A lone tryptophan sits on a strand of this EfeO-type cupredoxin-like domain-containing protein from Sulfitobacter sp. JL08, just after a short, alanine-rich loop. The binder facing it is an antibody Fv, with its heavy chain (HC) and light chain (LC) each numbered sequentially. Every structure and binding effect here comes from computation, not experiment.

The target sequence: MCLASIGRADEQVIIVMSNTFFPDISYVEVGDTIRFVNSTTQDQTIISADAAWSVGPLAAGQEAVMTVVQGISTEFRSAALVSMDGSFSFAPTPME

The starting antibody: VH: EVQLVESGGALVQPGRSLRLSCAASGFTFDYYAMHWVRQAPGKGLEWVSGIYVFDNTTGYADSVKGRFTISRDNAKNSLYLQVNSLRAEDTALYYCVKPKRVIDIGDGEYVADSYWGQGTLVTVSS VL: DIVMTQFPLSLPVTPGEPASISCRSSQSLLFSSGNNYLDWYLQKPGQSPQLLIYLASNRASGVPDRFSGSGSGTDFTLKISRVEAEDVGVYYCMQATGLITFGQGTRLEIK

Modelled complex:
Amino acid sequence: MCLASIGRADEQVIIVMSNTFFPDISYVEVGDTIRFVNSTTQDQTIISADAAWSVGPLAAGQEAVMTVVQGISTEFRSAALVSMDGSFSFAPTPME
Amino acid sequence: EVQLVESGGALVQPGRSLRLSCAASGFTFDYYAMHWVRQAPGKGLEWVSGIYVFDNTTGYADSVKGRFTISRDNAKNSLYLQVNSLRAEDTALYYCVKPKRVIDIGDGEYVADSYWGQGTLVTVSS
Amino acid sequence: DIVMTQFPLSLPVTPGEPASISCRSSQSLLFSSGNNYLDWYLQKPGQSPQLLIYLASNRASGVPDRFSGSGSGTDFTLKISRVEAEDVGVYYCMQATGLITFGQGTRLEIK
Repeated sequence: MCLASIGRADEQVIIVMSNTFFPDISYVEVGDTIRFVNSTTQDQTIISADAAWSVGPLAAGQEAVMTVVQGISTEFRSAALVSMDGSFSFAPTPME
Repeated sequence: EVQLVESGGALVQPGRSLRLSCAASGFTFDYYAMHWVRQAPGKGLEWVSGIYVFDNTTGYADSVKGRFTISRDNAKNSLYLQVNSLRAEDTALYYCVKPKRVIDIGDGEYVADSYWGQGTLVTVSS
Repeated sequence: DIVMTQFPLSLPVTPGEPASISCRSSQSLLFSSGNNYLDWYLQKPGQSPQLLIYLASNRASGVPDRFSGSGSGTDFTLKISRVEAEDVGVYYCMQATGLITFGQGTRLEIK
């Protein structure tokens, strides 16, 4: 394995709240870890908009991780909170 | 080149169990969520269960929750559905489904089409 | 669950004429990106379903341009500009933004 060419993966945290994901847009690169934290009092299952990936169910206060892979589906909702969406972006993080 | 081959369907009495299998080839199996969809004779499509990538999160339709268990073996490129406590209303052709994916490759997008096997028939009859 | 309702359920069509199928979802399928996560499938007689349209309006590989999809939010339409004999079958709309659900199906027949 060529270790000199391997960048360090970052962890991105997404807090599941009663009326939103915080942040609602996460800026990511392939290899990053996404940690979902359920801050609500209900079980939460996070599902991509095309049902390609899912995380959970998370009980209140539970956390789980996923890894950003090439071609990952970038939009998602909680099954319990279908009126709100979250997303990943591969665009460079906005300046400032 | 994608192939999905279901097996394990049979004629059984109510209350019995079956294990449905799906052998997959022609794609990187562990990269995709996999689903079971059934179709009762002369009826429409009904999603039954799905197993997703990462942590093997699973989902079930209410009609099968607690009776059916989906699983996968990525080393064998295989998908399974354990179907317990079978009822007459479970009679259907059971499809193994690889879902579509829309993949952004920077300069455009690539669509990995969905693919459905030919199905395995489960008949539940007294 | 998100309920998908199709109409009509039966659609007899004269060859060469247009056809239109509607699908209504009980909840919005529109995401902040502007994407509508609504797919259309065709099941030809004796065959497994095949993808026709994804993201409401994009044709899948190999699908003729006489097929088009439109709509946003909760109301979607599949149109066939000139029906051919090979278009016979049952058309389903589907969503996967929650647990996967299908419409009841629209049977297109040549009359």

At the outset, HC CDR-H2 covers that tryptophan, target Trp53, and its hydrophobic neighbors. LC CDR-L1 meets target Glu75, Arg77 and Asp85, while CDR-L3 rests against the loop from target Ala49 to Ala51. Each mutant is made from, and compared with, the best design so far, the incumbent.

HC F54W with LC A96F and T97M underperforms badly in silico. HC Phe54 lay against target Trp53, Met66, Val69 and Ile72, and the two LC residues met the alanine-rich loop. The mutant has no reliable pose. All three side chains grow, so crowding is plausible.

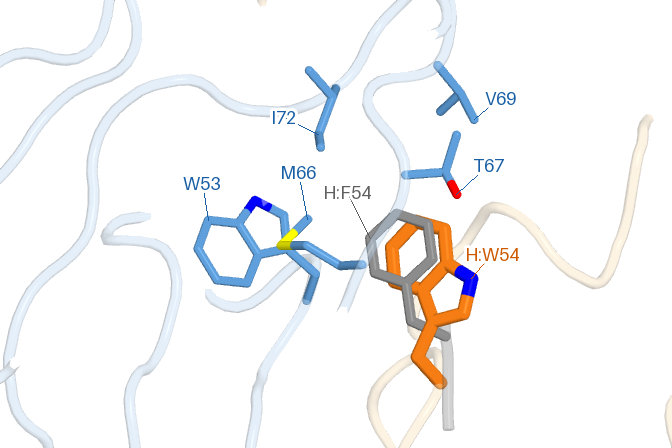
HC F54W near target Trp53, Met66 and Ile72, with the old side chain gray, the new one orange and target residues blue. The close-ups each come from a single predicted structure, whose polar contacts are dashed; the text follows the consensus of the predictions, so the two can differ.

HC A33V with LC A96I and T97V scores far below the incumbent. HC Ala33 touched target Ala52, and LC Ala96 touched target Asp50 and Ala51. Branched replacements may not fit so close to the loop, but no dependable pose emerges to check.

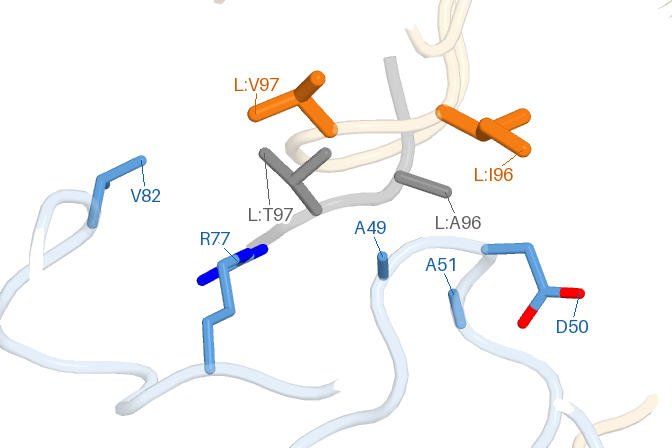
LC A96I and T97V beside target Ala49, Asp50 and Ala51.

With HC D55N alone, predicted binding is stronger. HC Asp55, in CDR-H2, had no stable contact, whereas asparagine hydrogen-bonds to the backbone of target Val65. The likely reason is that an amide can donate a hydrogen bond to a carbonyl, which a carboxylate cannot. This becomes the incumbent.

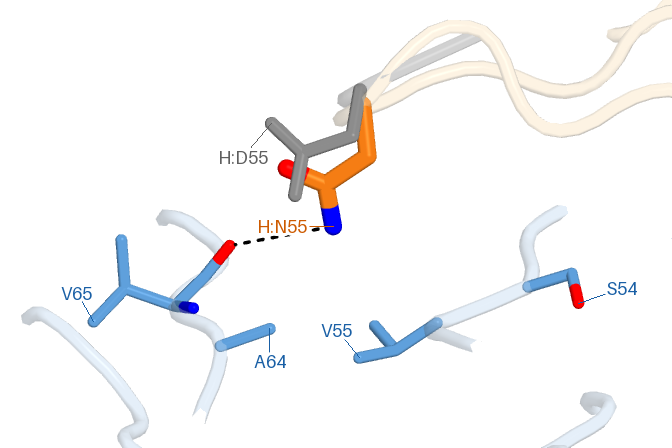
HC D55N beside target Ala64 and Val65.

HC F54L with LC L30Y and A96N leaves predicted binding much weaker. The mutations alter the hydrophobic contact around target Trp53, a residue whose backbone bonded to target Arg77, and the contact with target Asp50. Without a credible pose, their effects cannot be separated.

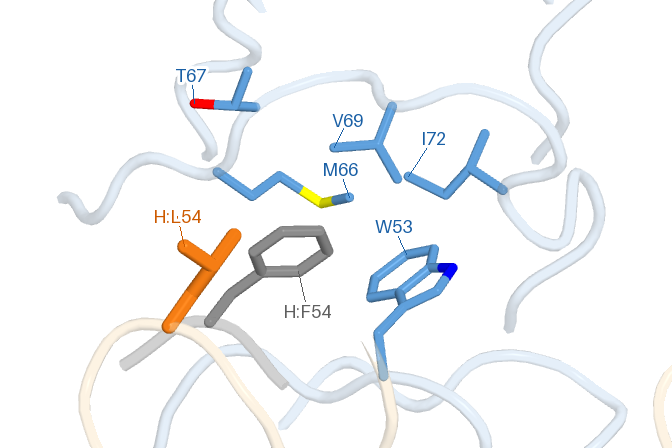
HC F54L, overlaid on the earlier design's pose, near target Trp53, Met66 and Ile72.

HC N55G with LC S33R and A96G scores below the incumbent. HC Gly55 gives up the bond to target Val65, and LC Arg33 lies against target Glu75 and Ser87 without serine's hydrogen bond to the glutamate. LC Gly96 gains a backbone bond to target Ala51, but LC Ser28 and Leu30 lose theirs to target Arg77, apparently a poor trade.

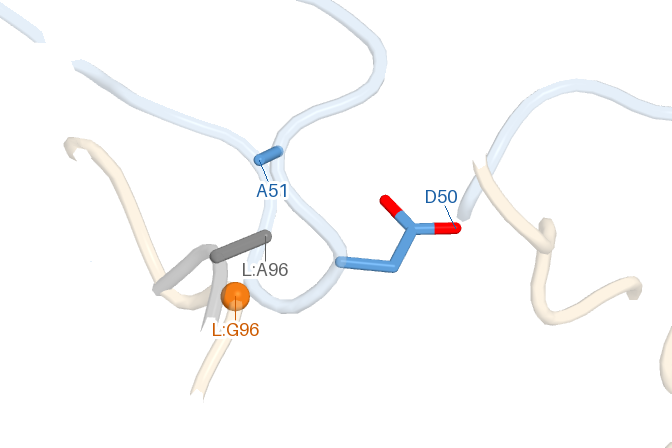
LC A96G beside target Asp50 and Ala51.

The combination of HC H35S, HC R101F and LC G98R underperforms heavily in silico. HC Arg101, in CDR-H3, hydrogen-bonded to the backbone of target Gly71, which a phenyl ring cannot do. The other two residues only grazed target Ala51 and Ile47. The pose is too uncertain to assign blame.

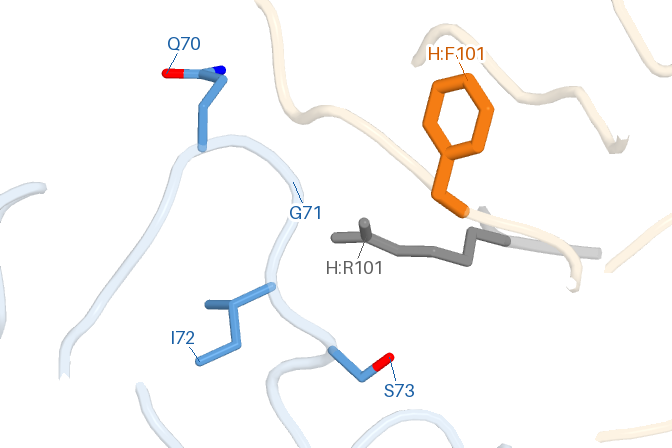
HC R101F near target Gln70, Gly71 and Ile72.

HC Y31N, V53L and V102I together outperform the incumbent in silico. HC Leu53 meets target Trp53 as valine did, HC Ile102 brushes target Asp50, and HC position 31 has no lasting contact in either design. Elsewhere, HC Arg101 adds a bond to the backbone of target Gln70, and LC Gln27 reaches target Val82. The gain may be indirect, and all three mutations are carried forward.

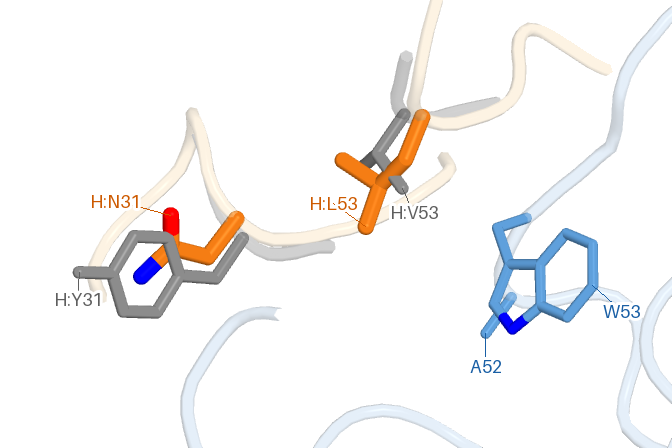
HC V53L and Y31N, with target Ala52 and Trp53.

For HC T57I with LC A96I and L99V, predicted binding is far weaker. HC Ile57 still touches target Ser54 but lacks the hydroxyl that bonded to its backbone. LC Ile96 swaps packing against target Ala51 for a backbone bond, and LC Val99 loses a faint contact with target Ile47. As with glycine at LC 96, both backbone bonds to target Arg77 disappear, hinting that this position helps seat the light chain.

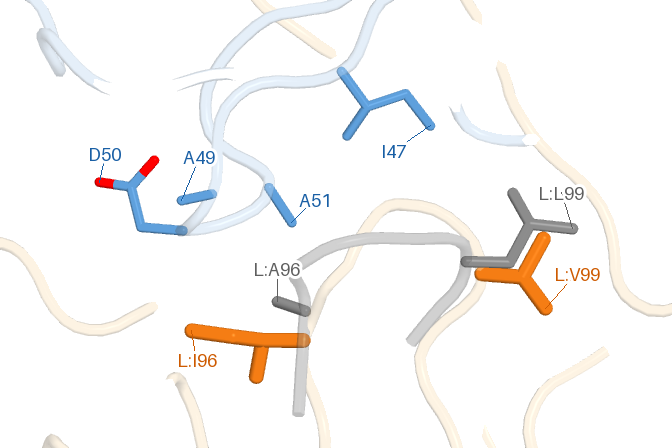
LC A96I and L99V near target Ile47, Asp50 and Ala51.

HC F54Y and N55D with LC T97S score below the incumbent. HC Tyr54 stays on the hydrophobic patch and adds a hydrogen bond to the backbone of target Thr67. However, HC Asp55 loses the bond to target Val65, LC Ser97 only skims target Ala49, and HC Arg101 releases target Gln70. The loss fits the earlier preference for asparagine at HC 55.

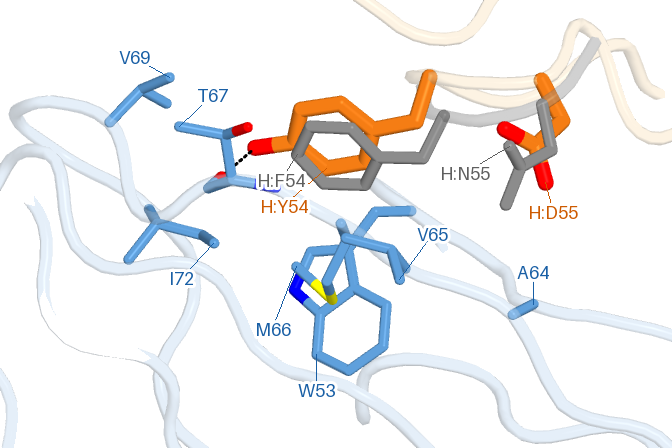
HC F54Y and N55D near target Trp53, Val65, Met66 and Thr67.

HC N55R and R101S with LC L29I underperform by a wide margin in silico. HC Arg55 abandons target Val65, and HC Ser101 seems too short to bond to target Gln70 and Gly71. LC Ile29 loses a glancing contact with target Arg77. CDR-H2 loosens too, with HC Phe54 leaving target Thr67 and Ile72.

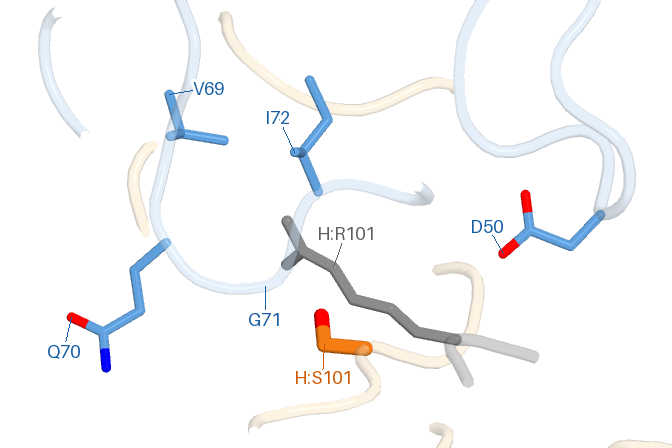
HC R101S near target Gln70 and Gly71.

With HC A33D and LC F31I and S33Y, predicted binding is much weaker. The mutations put a charge where HC Ala33 met target Ala52, remove a ring that spanned target Ala49, Glu75, Phe76, Arg77 and Asp85, and enlarge a serine bonded to Glu75. Any of these could explain the lack of a trustworthy pose.

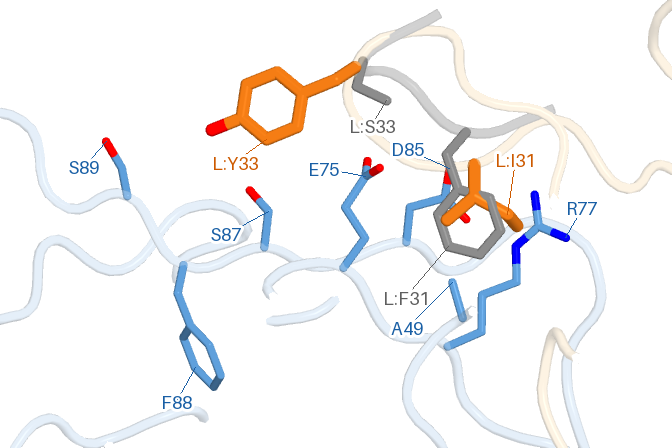
LC F31I and S33Y, overlaid on the earlier design's pose, near target Glu75, Arg77 and Asp85.

HC L53R and R101G with LC S28D score far below the incumbent. HC Arg53 trades target Trp53 for Val69, HC Gly101 has no side chain to reach target Gln70 and Gly71, and LC Asp28 loses the backbone bond to target Arg77. New LC contacts with target Asp50 evidently fail to compensate.

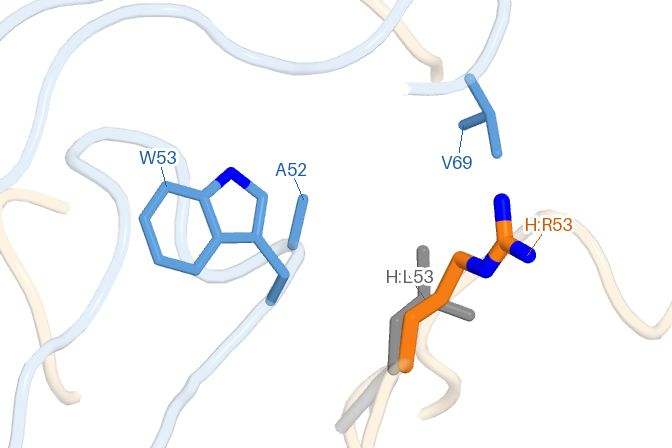
HC L53R near target Ala52, Trp53 and Val69.

On its own, LC F31G makes predicted binding far weaker. The ring's broad contact with target Ala49, Glu75, Phe76, Arg77 and Asp85 gives way to faint touches around target Val82 to Asp85. The whole pose shifts, and even HC contacts with target Ser54, Thr67 and Gln70 are lost. This CDR-L1 phenylalanine appears to anchor the antibody.

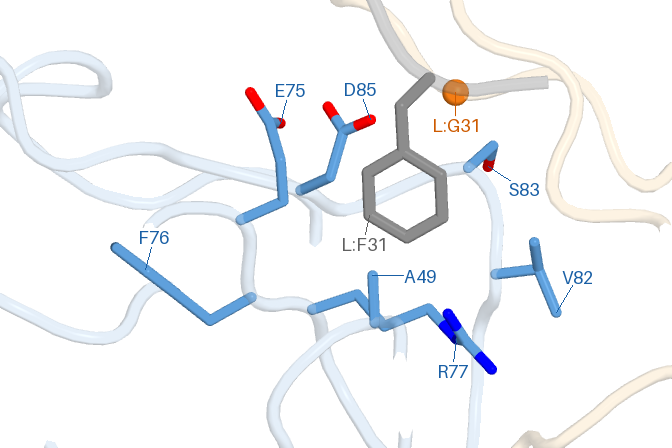
LC F31G near target Ala49, Glu75, Phe76, Arg77 and Asp85.

HC L53V, F54G and N55L underperform in silico. HC Val53 only grazes target Trp53, HC Gly54 vacates the hydrophobic patch, and HC Leu55 cannot offer a side-chain hydrogen bond to target Val65. HC Arg101 also releases target Gly71. Even so, stripping this stretch of CDR-H2 costs less than removing the LC Phe31 ring.

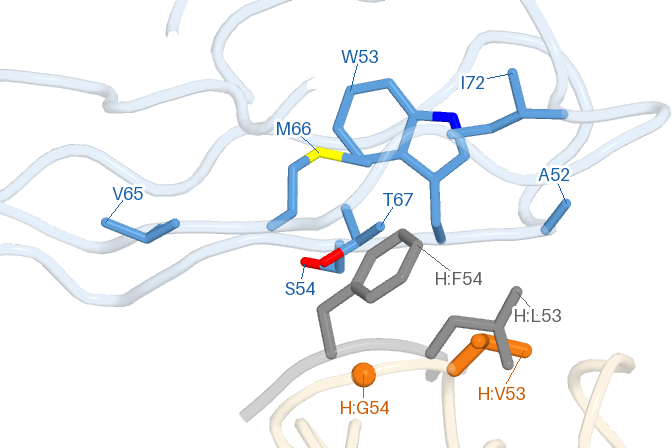
HC F54G and L53V near target Trp53, Met66 and Ile72.

HC A33L and F54Y with LC G98W score far below the incumbent. No convincing pose is found. Tyrosine at HC 54 allowed one earlier, so suspicion falls on the bulk added at HC 33, by target Ala52, or at LC 98, by target Ile47.

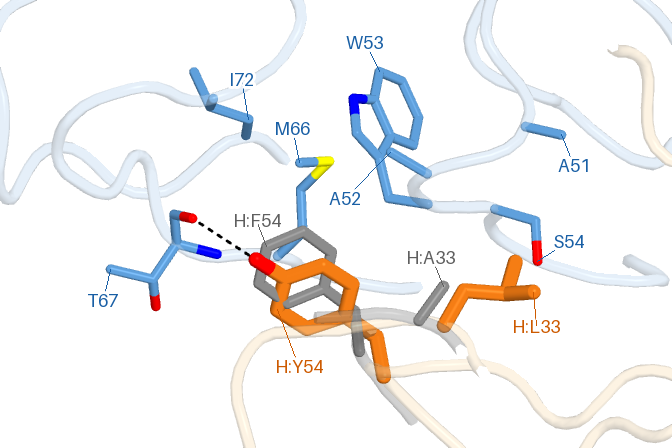
HC F54Y and A33L near target Ala52, Trp53 and Met66.

The single mutation LC Y37I gives weaker predicted binding. Isoleucine keeps the contact with target Ala49 but loses tyrosine's packing and hydrogen bond with target Glu75. HC bonds to target Val65 and Ser54 also go. Hydrophobicity alone seems insufficient at this CDR-L1 position, where a long side chain with a polar tip can reach the carboxylate.

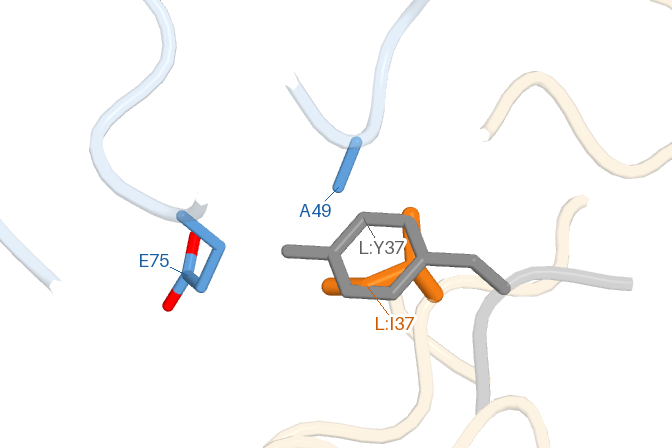
LC Y37I beside target Ala49 and Glu75.

HC F54I, T57N and K100V score about level with the incumbent. HC Ile54 retains target Trp53, Met66 and Ile72, suggesting the patch does not require a ring. HC Asn57 bonds to target Ser54 and the backbone of Gly56, while HC Val100 brushes target Asp50 as lysine did. HC Leu53 moves from target Trp53 to Ala52, and HC Arg101 releases target Gln70. The incumbent stays.

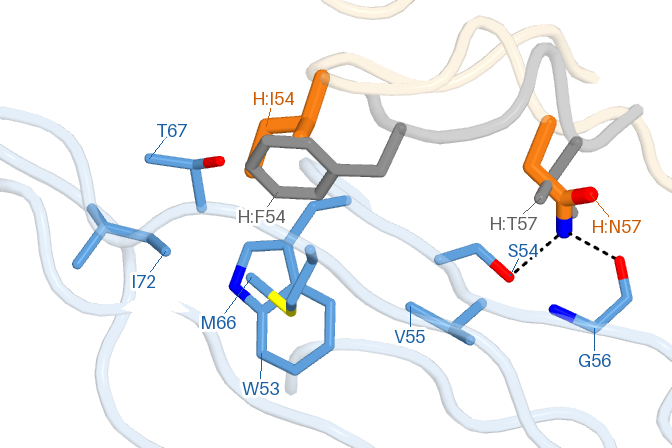
HC F54I and T57N near target Trp53, Ser54, Gly56 and Met66.

HC F54I and T57D with LC I100V outperform the incumbent in silico. HC Ile54 covers target Trp53, Met66, Val69 and Ile72. HC Asp57 moves from target Ser54 to Val55 and Gly56, bonding to the latter's backbone, probably by accepting from its NH. LC Val100 withdraws from target Ala51, while HC Tyr52 and Leu53 gain target Ala52. HC Arg101 loses both its bonds and LC Phe31 leaves target Asp85, so contacts only partly explain the gain. All three mutations are kept.

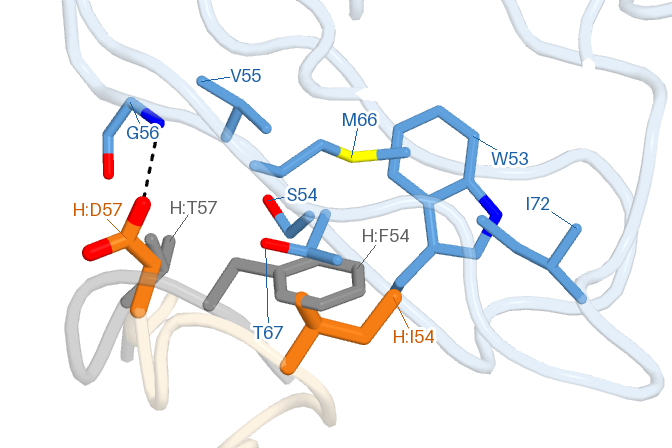
HC F54I and T57D near target Trp53, Val55, Gly56 and Met66.

That mutant is the best overall, with a confidently modelled interface and much stronger predicted binding than the start. It carries HC Y31N, V53L, F54I, D55N, T57D and V102I, plus LC I100V.

Its sequence: VH: EVQLVESGGALVQPGRSLRLSCAASGFTFDNYAMHWVRQAPGKGLEWVSGIYLINNDTGYADSVKGRFTISRDNAKNSLYLQVNSLRAEDTALYYCVKPKRIIDIGDGEYVADSYWGQGTLVTVSS VL: DIVMTQFPLSLPVTPGEPASISCRSSQSLLFSSGNNYLDWYLQKPGQSPQLLIYLASNRASGVPDRFSGSGSGTDFTLKISRVEAEDVGVYYCMQATGLVTFGQGTRLEIK

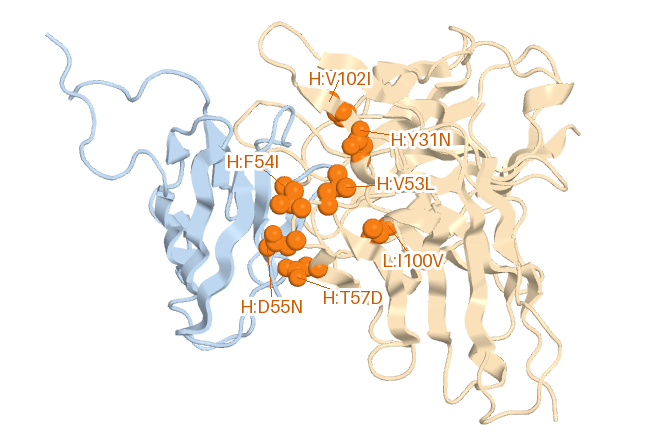
The final complex, with the target pale blue, the antibody pale orange and side chains that differ from the start as orange spheres.

The predictions favor a binder that holds this target on both sides of its alanine-rich loop. On the light chain, they favor the ring of LC Phe31 across target Ala49 and Glu75 to Arg77, and LC Tyr37 bonding to target Glu75, each supported by a single mutation. The best design also keeps LC Ser32 and Ser33 bonded to target Asp85 and Glu75, and the CDR-L1 backbone bonded to target Arg77.

On the heavy chain, they favor hydrophobic side chains at positions 52 to 54, covering target Ala52, Trp53, Met66, Val69 and Ile72, with isoleucine sufficient at HC 54. Beside these belong short polar groups that meet the target's backbone: asparagine at HC 55 for Val65 and, less certainly, aspartate at HC 57 for Gly56.

The predictions disfavor shrinking LC Phe31, removing the polar reach of LC Tyr37, or putting aspartate at HC 55. Replacing HC Ala33, LC Ala96 or HC Arg101 also always scores below the incumbent, though only in combination with other mutations, and the arginine's bonds are absent from the best design. Where the antibody meets the alanine-rich loop, keeping those two alanines is the safer bet.